# Designing a minibinder against ADP-ribose pyrophosphatase

A methionine in a surface loop marks this site on ADP-ribose pyrophosphatase from Methanomicrobia. Beside it lie a helix bearing both hydrophobic and charged side chains and a group of strands. The binder is a helical protein of 92 residues.

Target sequence: MNINGENSIQSAYGRRRGTAIINTEKGIIVVAERNSKFLLPGGGTRPHEMQIESAIREVKEELGVYPVEVKFLFRYMAAKVFFMKVVGTPIPHNEISRIGYYNPSCNLEVSNNTKKILDIYYGSYMAP

Starting binder: SNLEFLFKVTDNIESQEQQEAAGELFVVYILEIFEEAGESVDEKELEAVVKENINKLAAAIANIKKAGVSDGEAFKKLRKFIKALIKEYRAQ

Modelled complex:
């Protein structure tokens, strides 16, 4: 299977994650692998990679879009959450098979951590 | 390079609004650069230092881009530059 399973490293900086909130007219972009719950775009840092750069890289890799504005919003556990504006049309790439657009009224199945991040965003940073 | 987005933003500072946005981005990058090195920095102090020295910092970043050094060397140069600015700030 994959090598992203847990090893003995706990909350070390080298295992930090970058996560993106991309708010569009349709809603906040969420992504999913086949038969999986939706997550926010993002992923863990590579060796010597900053969390802001991992968020930017993952957005390009997962969606084929290019960030043009990036702002730090808040930390959630080992993740840093960034607001992004992007150019290009989101298209699933690599292991991503589905794209969704989240709003509080949607019926998309998001992971528990993704739901908590989105609740913080809507509670503090309100989107139209 | 892990600094590609930072370089792009730095190259496009023309308005006061862009200057403020770049300053916020500089703080984010610098905090992570210090974290990667295992060195501490006071975030509020850094925000003040960056705000007072935005033009100097933008110039330093542009020079680092022009030099074409590795990310590791760029991080070292930025940490050294920031420490010098903090020292000056504390001496006021």
């Amino acid at each position: 299977m994959n090598i992203n399973g847990e090893n003995s490293i706990q909350s070390a900086y080298g295992r930090r994650r970058g996560t993106a909130i991309i708010n569009t007219e349709k809603g906040i972009i969420v992504v999913a692998e086949r038969n999986s719950k939706f997550l926010l775009p993002g992923g863990g840092t590579r060796p010597h990679e900053m969390q802001i750069e991992s968020a930017i890289r993952e957005v390009k890799e997962e969606l084929g879009v290019y960030p043009v504005e990036v702002k730090f919003l808040f930390r959630y556990m080992a993740a840093k959450v960034f607001f992004m504006k992007v150019v290009g049309t989101p298209i699933p790439h690599n292991e991503i098979s589905r794209i969704g657009y989240y709003n509080p009224s949607c019926n998309l199945e998001v992971s528990n951590n993704t739901k908590k991040i989105l609740d913080i965003y809507y509670g503090s940073y309100m989107a139209p | 390079s892990n600094l590609e987005f930072l370089f792009k933003v730095t190259d496009n500072i023309e308005s006061q609004e862009q200057q403020e946005a770049a300053g916020e981005l500089f703080v984010v990058y610098i905090l992570e650069i210090f974290e990667e090195a295992g060195e501490s920095v006071d975030e509020k102090e850094l925000e003040a230092v960056v705000k007072e020295n935005i033009n100097k910092l933008a110039a330093a970043i542009a020079n680092i881009k022009k030099a074409g050094v590795s990310d590791g060397e760029a991080f070292k140069k930025l940490r050294k530059f920031i420490k010098a600015l903090i020292k000056e700030y504390r001496a006021q």

All structures are computed, and every effect reported here reflects a model's assessment of the interface, with nothing measured.

At the start, binder F5 on helix 1 rests against target I56, V68, E69 and V70. On helix 2, binder Y29 covers target M50, I52 and E53, while binder E32 hydrogen bonds to the backbone of target Q51 and I52 and forms a salt bridge with target K80. Each round makes replacements in the template, the best binder so far, and is compared with it.

## Round 1: F5L+Y29I

F5L+Y29I is predicted to bind far more weakly, and the model cannot place it reliably. Both aromatic rings give way to smaller aliphatic groups, and isoleucine cannot reproduce the tyrosine's hydrogen bond to target E53. Either loss could be responsible.

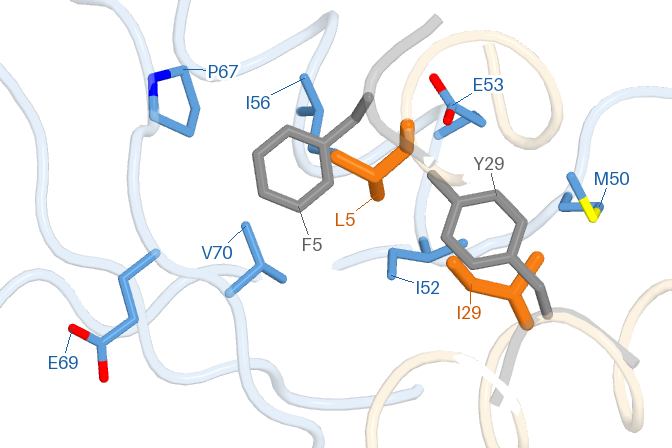
F5L+Y29I on the template's pose near target M50, I52, E53, I56 and V70, with old side chains gray, new ones orange and target residues blue. These views use one predicted model apiece and draw its polar contacts as dashes; the text follows the consensus of the predictions, so the two can differ.

## Round 2: E4R+V28R

With E4R+V28R, predicted binding is much weaker and the pose uncertain. Binder E4 only grazes target E53, but binder V28 lies against target I52. A long, charged arginine plausibly fits that hydrophobic spot poorly.

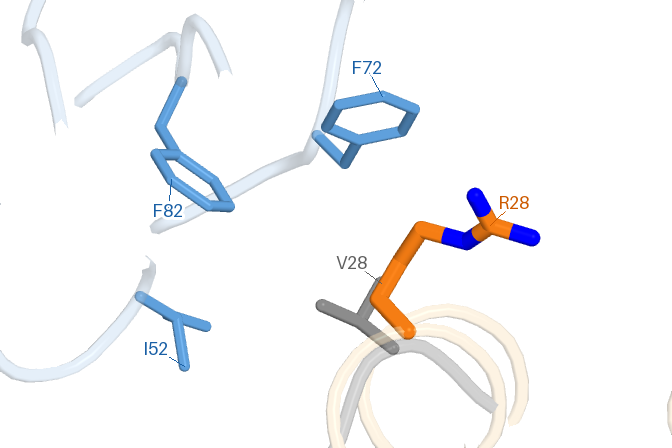
V28R on the template's pose, with target I52, F72 and F82.

## Round 3: F5V+E36L

F5V+E36L is also expected to bind far more weakly, with no dependable placement. Valine has less reach than phenylalanine toward target I56 and V68, and leucine cannot make binder E36's hydrogen bond to target H48.

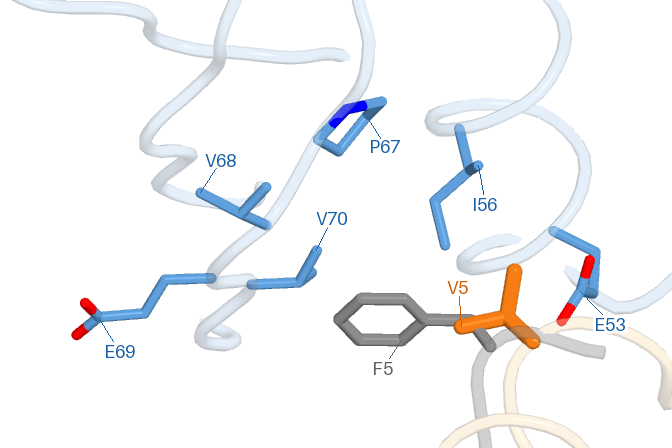
F5V with target I56, P67, V68, E69 and V70.

## Round 4: E32Q+E36S

Predicted binding weakens sharply with E32Q+E36S, and no clear pose emerges. Glutamine keeps the shape of binder E32 but lacks the charge that pairs with target K80. Serine may be too short to reach target H48.

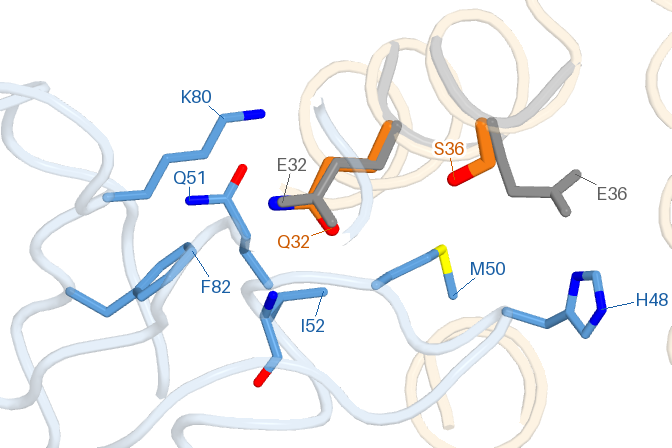
E32Q+E36S on the template's pose, with target H48, Q51, I52 and K80.

## Round 5: F5L+L25S

F5L+L25S is predicted to bind much more weakly, without a settled pose. Binder L25 only brushes target I52 and V70, so losing the larger contact surface of binder F5 is the likelier cause, though the pair does not isolate it.

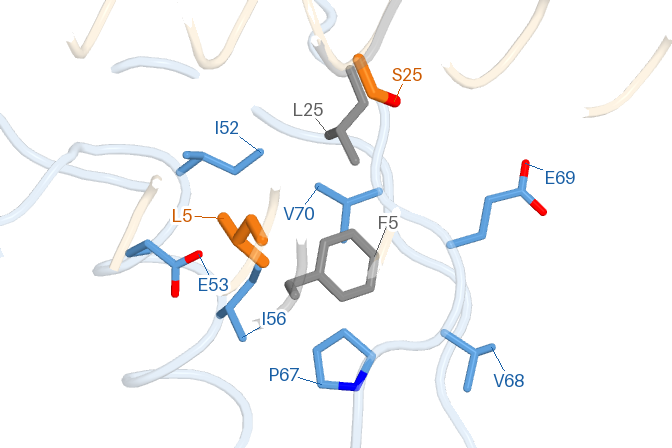
F5L+L25S on the template's pose, with target I52, I56, V68 and V70.

## Round 6: L3K+F5M

For L3K+F5M, the model predicts far weaker binding and finds no reliable arrangement. Binder L3 is peripheral, just reaching target M50 and E53. Methionine keeps position 5 hydrophobic but is flexible, which suggests that a rigid ring suits this surface better.

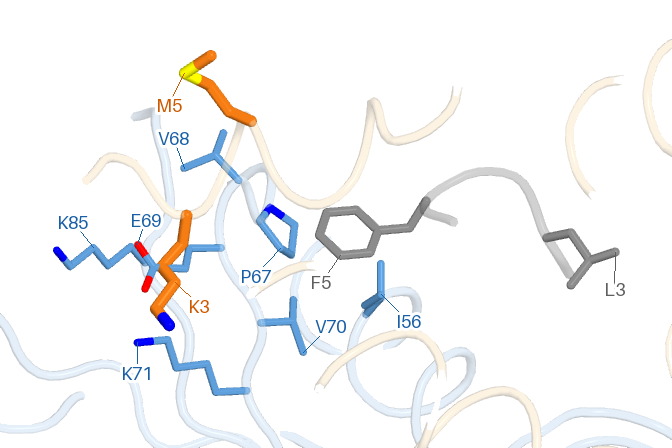
L3K+F5M on the template's pose, with target I56, V68, V70 and K85.

## Round 7: K8E+F75R

K8E+F75R is predicted to bind more tightly and becomes the template. Binder K8 has no stable contact, whereas the new glutamate hydrogen bonds to target Y66. On helix 4, the arginine keeps the phenylalanine's contact with target M50 and adds a salt bridge to target E53 and a hydrogen bond to the backbone of target H48.

Binder F5 now meets target Y66 and P67 in place of V68, and binder E24 comes close to the like-charged target E69. The new polar contacts probably outweigh that repulsion, but neither replacement can take the credit alone.

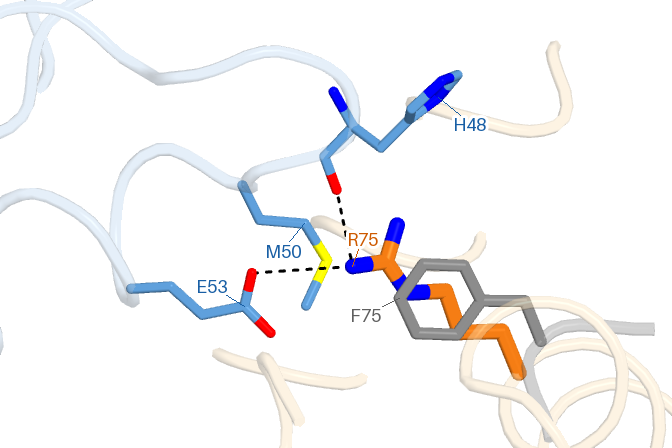
F75R with target H48, M50 and E53.

## Round 8: V28I+E35K

V28I+E35K gives much weaker predicted binding and an unresolved pose. In this template, binder V28 sits among target I52, K71, F72 and F82, where extra bulk may not fit. Binder E35 forms salt bridges with target R75 and K80, both of which should repel a lysine.

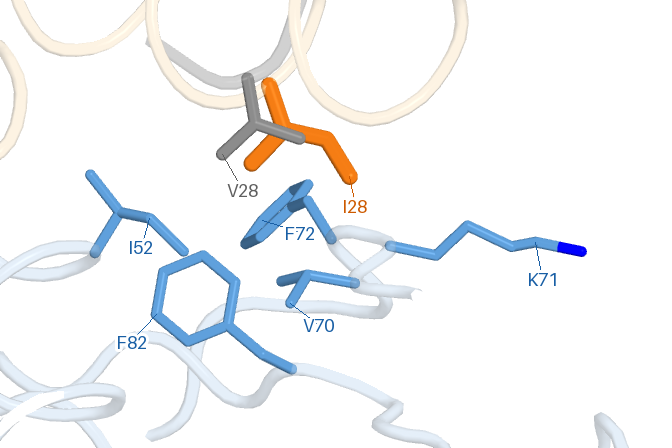
V28I on the template's pose, with target I52, K71, F72 and F82.

## Round 9: E8W+V28W

The E8W+V28W variant is expected to bind far more weakly and cannot be positioned with confidence. It gives up the glutamate that bonds to target Y66 and puts a bulky indole at position 28, likely crowding target I52 and F72.

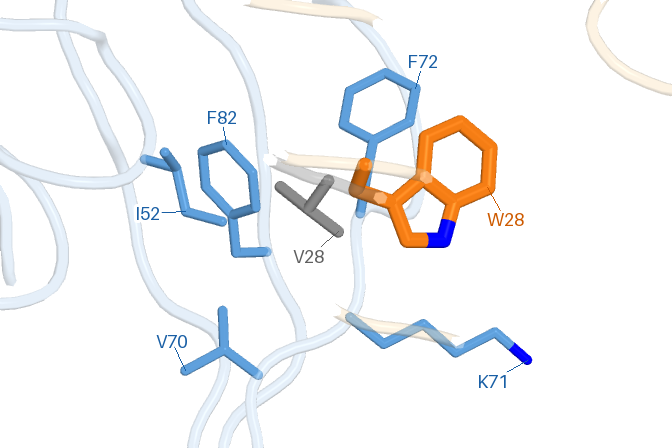
V28W with target I52, V70, K71, F72 and F82.

## Round 10: L3Y+E35K

L3Y+E35K is predicted to bind much more weakly, again with an uncertain pose. Since binder L3 makes little contact, suspicion falls on the charge reversal facing target R75 and K80, a change shared with round 8.

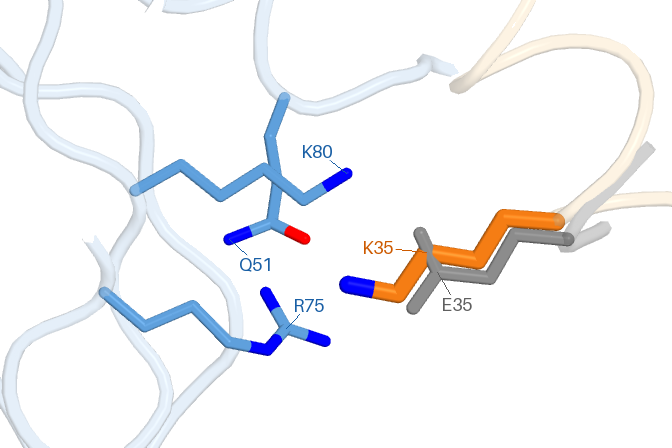
E35K on the template's pose, with target Q51, R75 and K80.

## Round 11: A21E+E32P

After A21E+E32P, predicted binding is far weaker and no pose is convincing. Proline removes the side chain that bonds to target Q51, I52 and K80, and may kink helix 2. The glutamate at position 21 also brings negative charge near target E69.

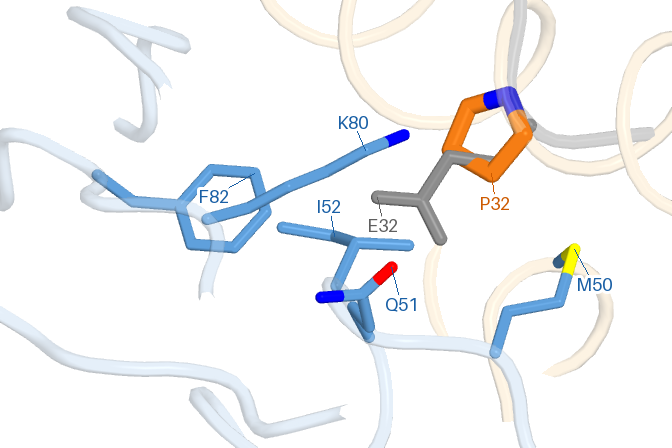
E32P on the template's pose, with target M50, Q51, I52 and K80.

## Round 12: L3H+E32W

L3H+E32W is modelled as binding far more weakly, with its placement in doubt. Position 3 has little contact to lose. At position 32, tryptophan can neither accept hydrogen bonds from the target backbone nor pair with the charge of target K80.

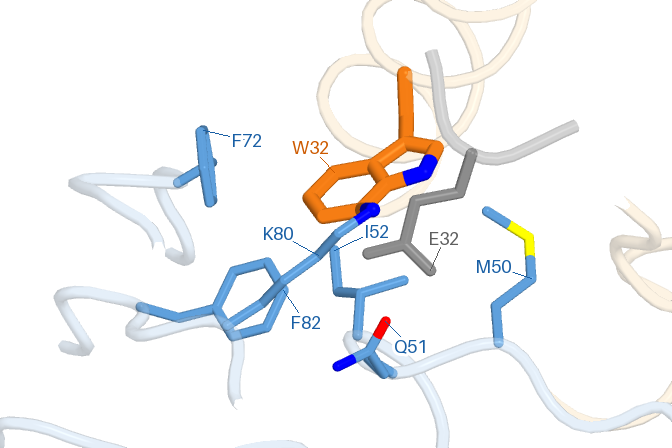
E32W with target M50, Q51, I52, F72 and K80.

## Round 13: L25T+V28A

Tighter binding is predicted for L25T+V28A, which is carried forward. Where leucine simply leans on target V70, threonine hydrogen bonds to that residue's backbone, and the two main chains also bond directly. Alanine at position 28 keeps only the contact with target F72.

Smaller side chains may let helix 2 settle closer to the strand, although the two effects are not separated. Binder L31 gains contact with target F72, binder F5 trades target Y66 for V68, and binder R75 loses its bond to target H48.

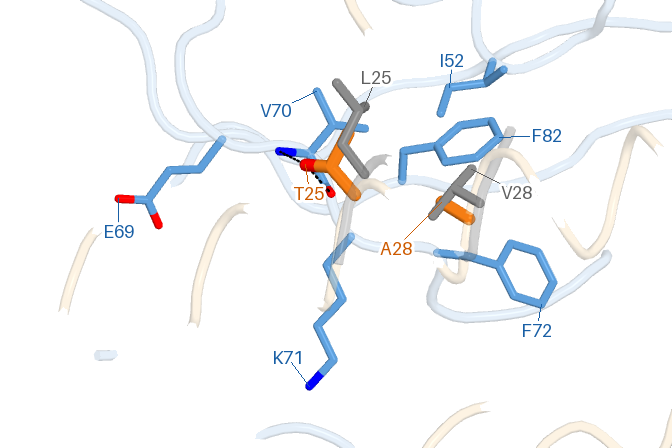
L25T+V28A with target I52, V70, K71, F72 and F82.

## Round 14: F5H+A21Q

F5H+A21Q is predicted to bind far more tightly and becomes the template. Histidine keeps the phenylalanine's contacts with target I56 and P67, exchanges V68 and V70 for Y66, and hydrogen bonds to target K60 and the backbone of P67. A flat ring with polar atoms seems well suited to this mixed surface. Glutamine extends position 21 from target E69 to V68 as well.

The pose shifts, bringing binder E8 into a salt bridge with target K60, binder E24 against target E69 and binder A28 against target V70, while binder L31 leaves target F72. The gain belongs to the pair and may partly reflect this movement.

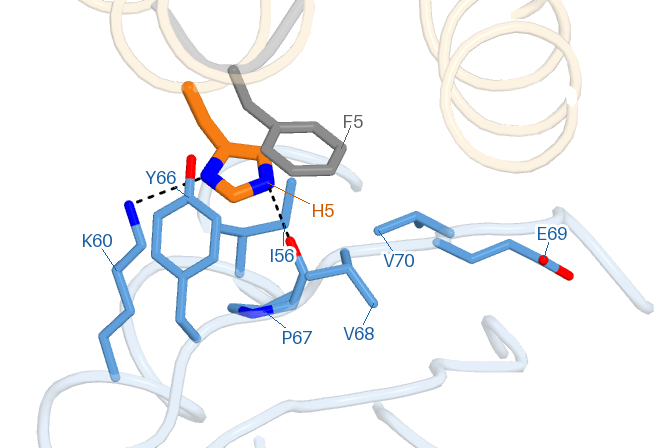
F5H with target I56, K60, Y66, P67, V68 and V70.

## Round 15: E32L+E35Q

With E32L+E35Q, the binder is expected to bind much more weakly and has no trustworthy pose. Both carboxylates that pair with target K80 disappear, and leucine cannot hydrogen bond to the backbone of target Q51 and I52.

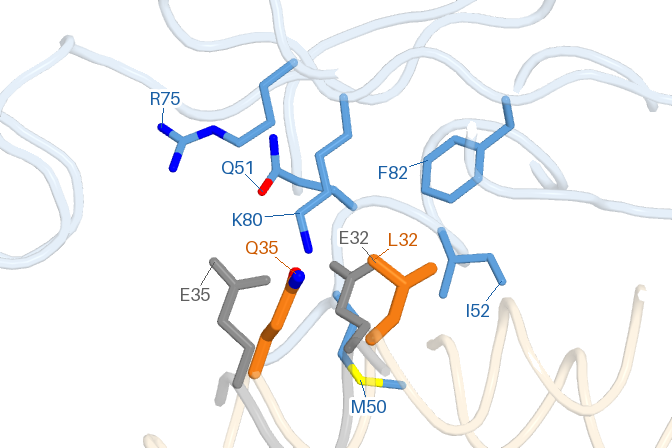
E32L+E35Q on the template's pose, with target Q51, I52, R75 and K80.

## Round 16: L3I+E32A

Predicted binding is far weaker for L3I+E32A, and the model settles on no clear placement. The change at peripheral position 3 is conservative, so the likelier cause is alanine stripping position 32 of its hydrogen bonds and salt bridge.

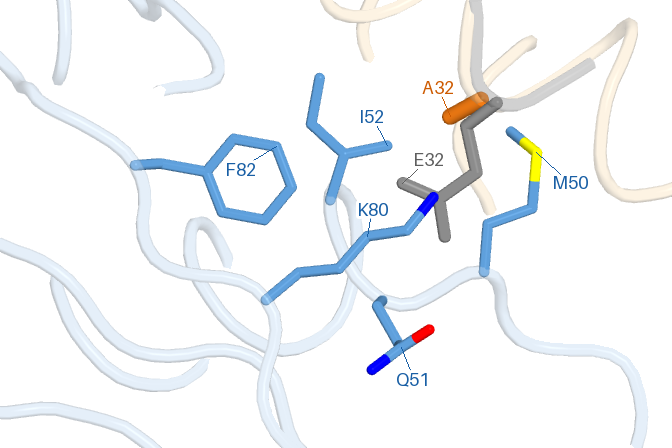
E32A on the template's pose, with target M50, Q51, I52 and K80.

## Round 17: Q21L+E32N

Q21L+E32N is predicted to bind much more weakly. Leucine keeps the glutamine's contacts with target V68 and E69. The shorter, neutral asparagine still touches target M50 and bonds to the I52 backbone, but it loses Q51 and offers K80 only a hydrogen bond. Binder R75 regains its bond to target H48, while binder E24 sits near the like charge of target E69. The result suggests that position 32 needs both the length and the charge of glutamate.

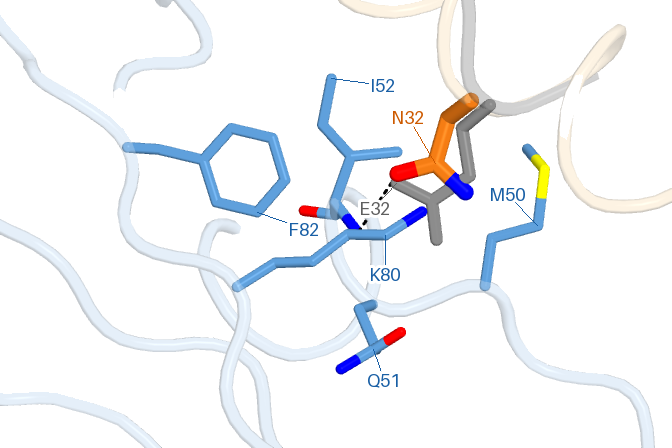
E32N with target M50, Q51, I52, K80 and F82.

## Round 18: N2T+Y29V

The model predicts far weaker binding for N2T+Y29V and leaves its pose undetermined. Binder N2 bonds to the backbone of target H48, which threonine may not reach. Valine is probably too small to span target M50, I52, E53 and I56 as binder Y29 does.

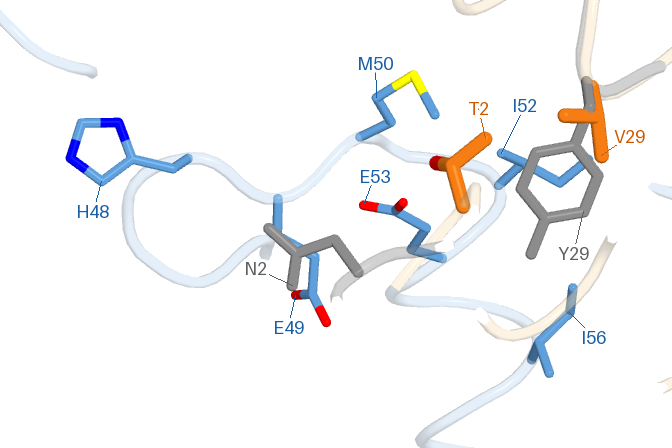
N2T+Y29V on the template's pose, with target H48, M50, I52, E53 and I56.

## Round 19: A22L+Y29K

A22L+Y29K is expected to bind much more weakly, with no reliable pose. Leucine adds bulk where binder A22 just skims target V68. Lysine could in principle pair with target E53, but lacks a ring to cover the neighboring hydrophobic side chains.

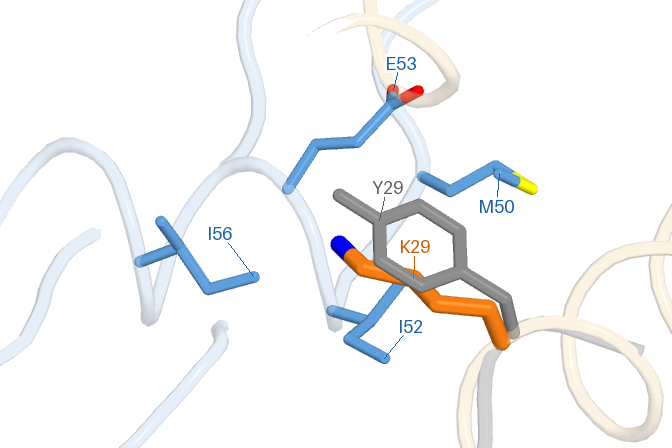
Y29K on the template's pose, with target M50, I52, E53 and I56.

## The resulting design

The best design comes from round 14 and carries F5H+K8E+A21Q+L25T+V28A+F75R. It has a confidently modelled interface and is predicted to bind far more tightly than the start.

Final binder: SNLEHLFEVTDNIESQEQQEQAGETFVAYILEIFEEAGESVDEKELEAVVKENINKLAAAIANIKKAGVSDGEARKKLRKFIKALIKEYRAQ

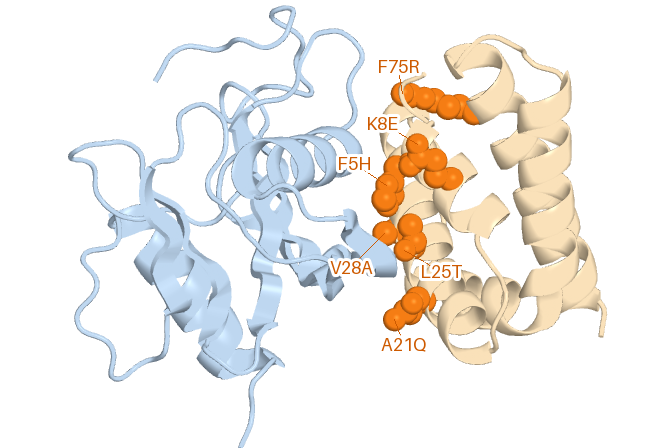
The whole final complex, with the target pale blue, the binder pale orange and side chains that differ from the start as orange spheres.

## What the predictions favor

Because replacements come in pairs, each preference is an inference. Around target M50, the predictions favor binder Y29 across the hydrophobic patch and binder E32 bonded to the Q51 and I52 backbone and paired with K80. Every variant that changes either has far weaker predicted binding. Binder E35 and E36 add acidic partners for target K80 and R16, and binder R75 rests against target M50.

Near target K60, Y66 and P67, they favor a ring that can hydrogen bond at binder position 5 and a glutamate at 8. Along target V68 to V70, they favor glutamine at binder position 21, threonine at 25 and alanine at 28. They disfavor non-aromatic side chains at 5 and 29, added bulk at 28, any loss of the carboxylate at 32, and positive charge at 35.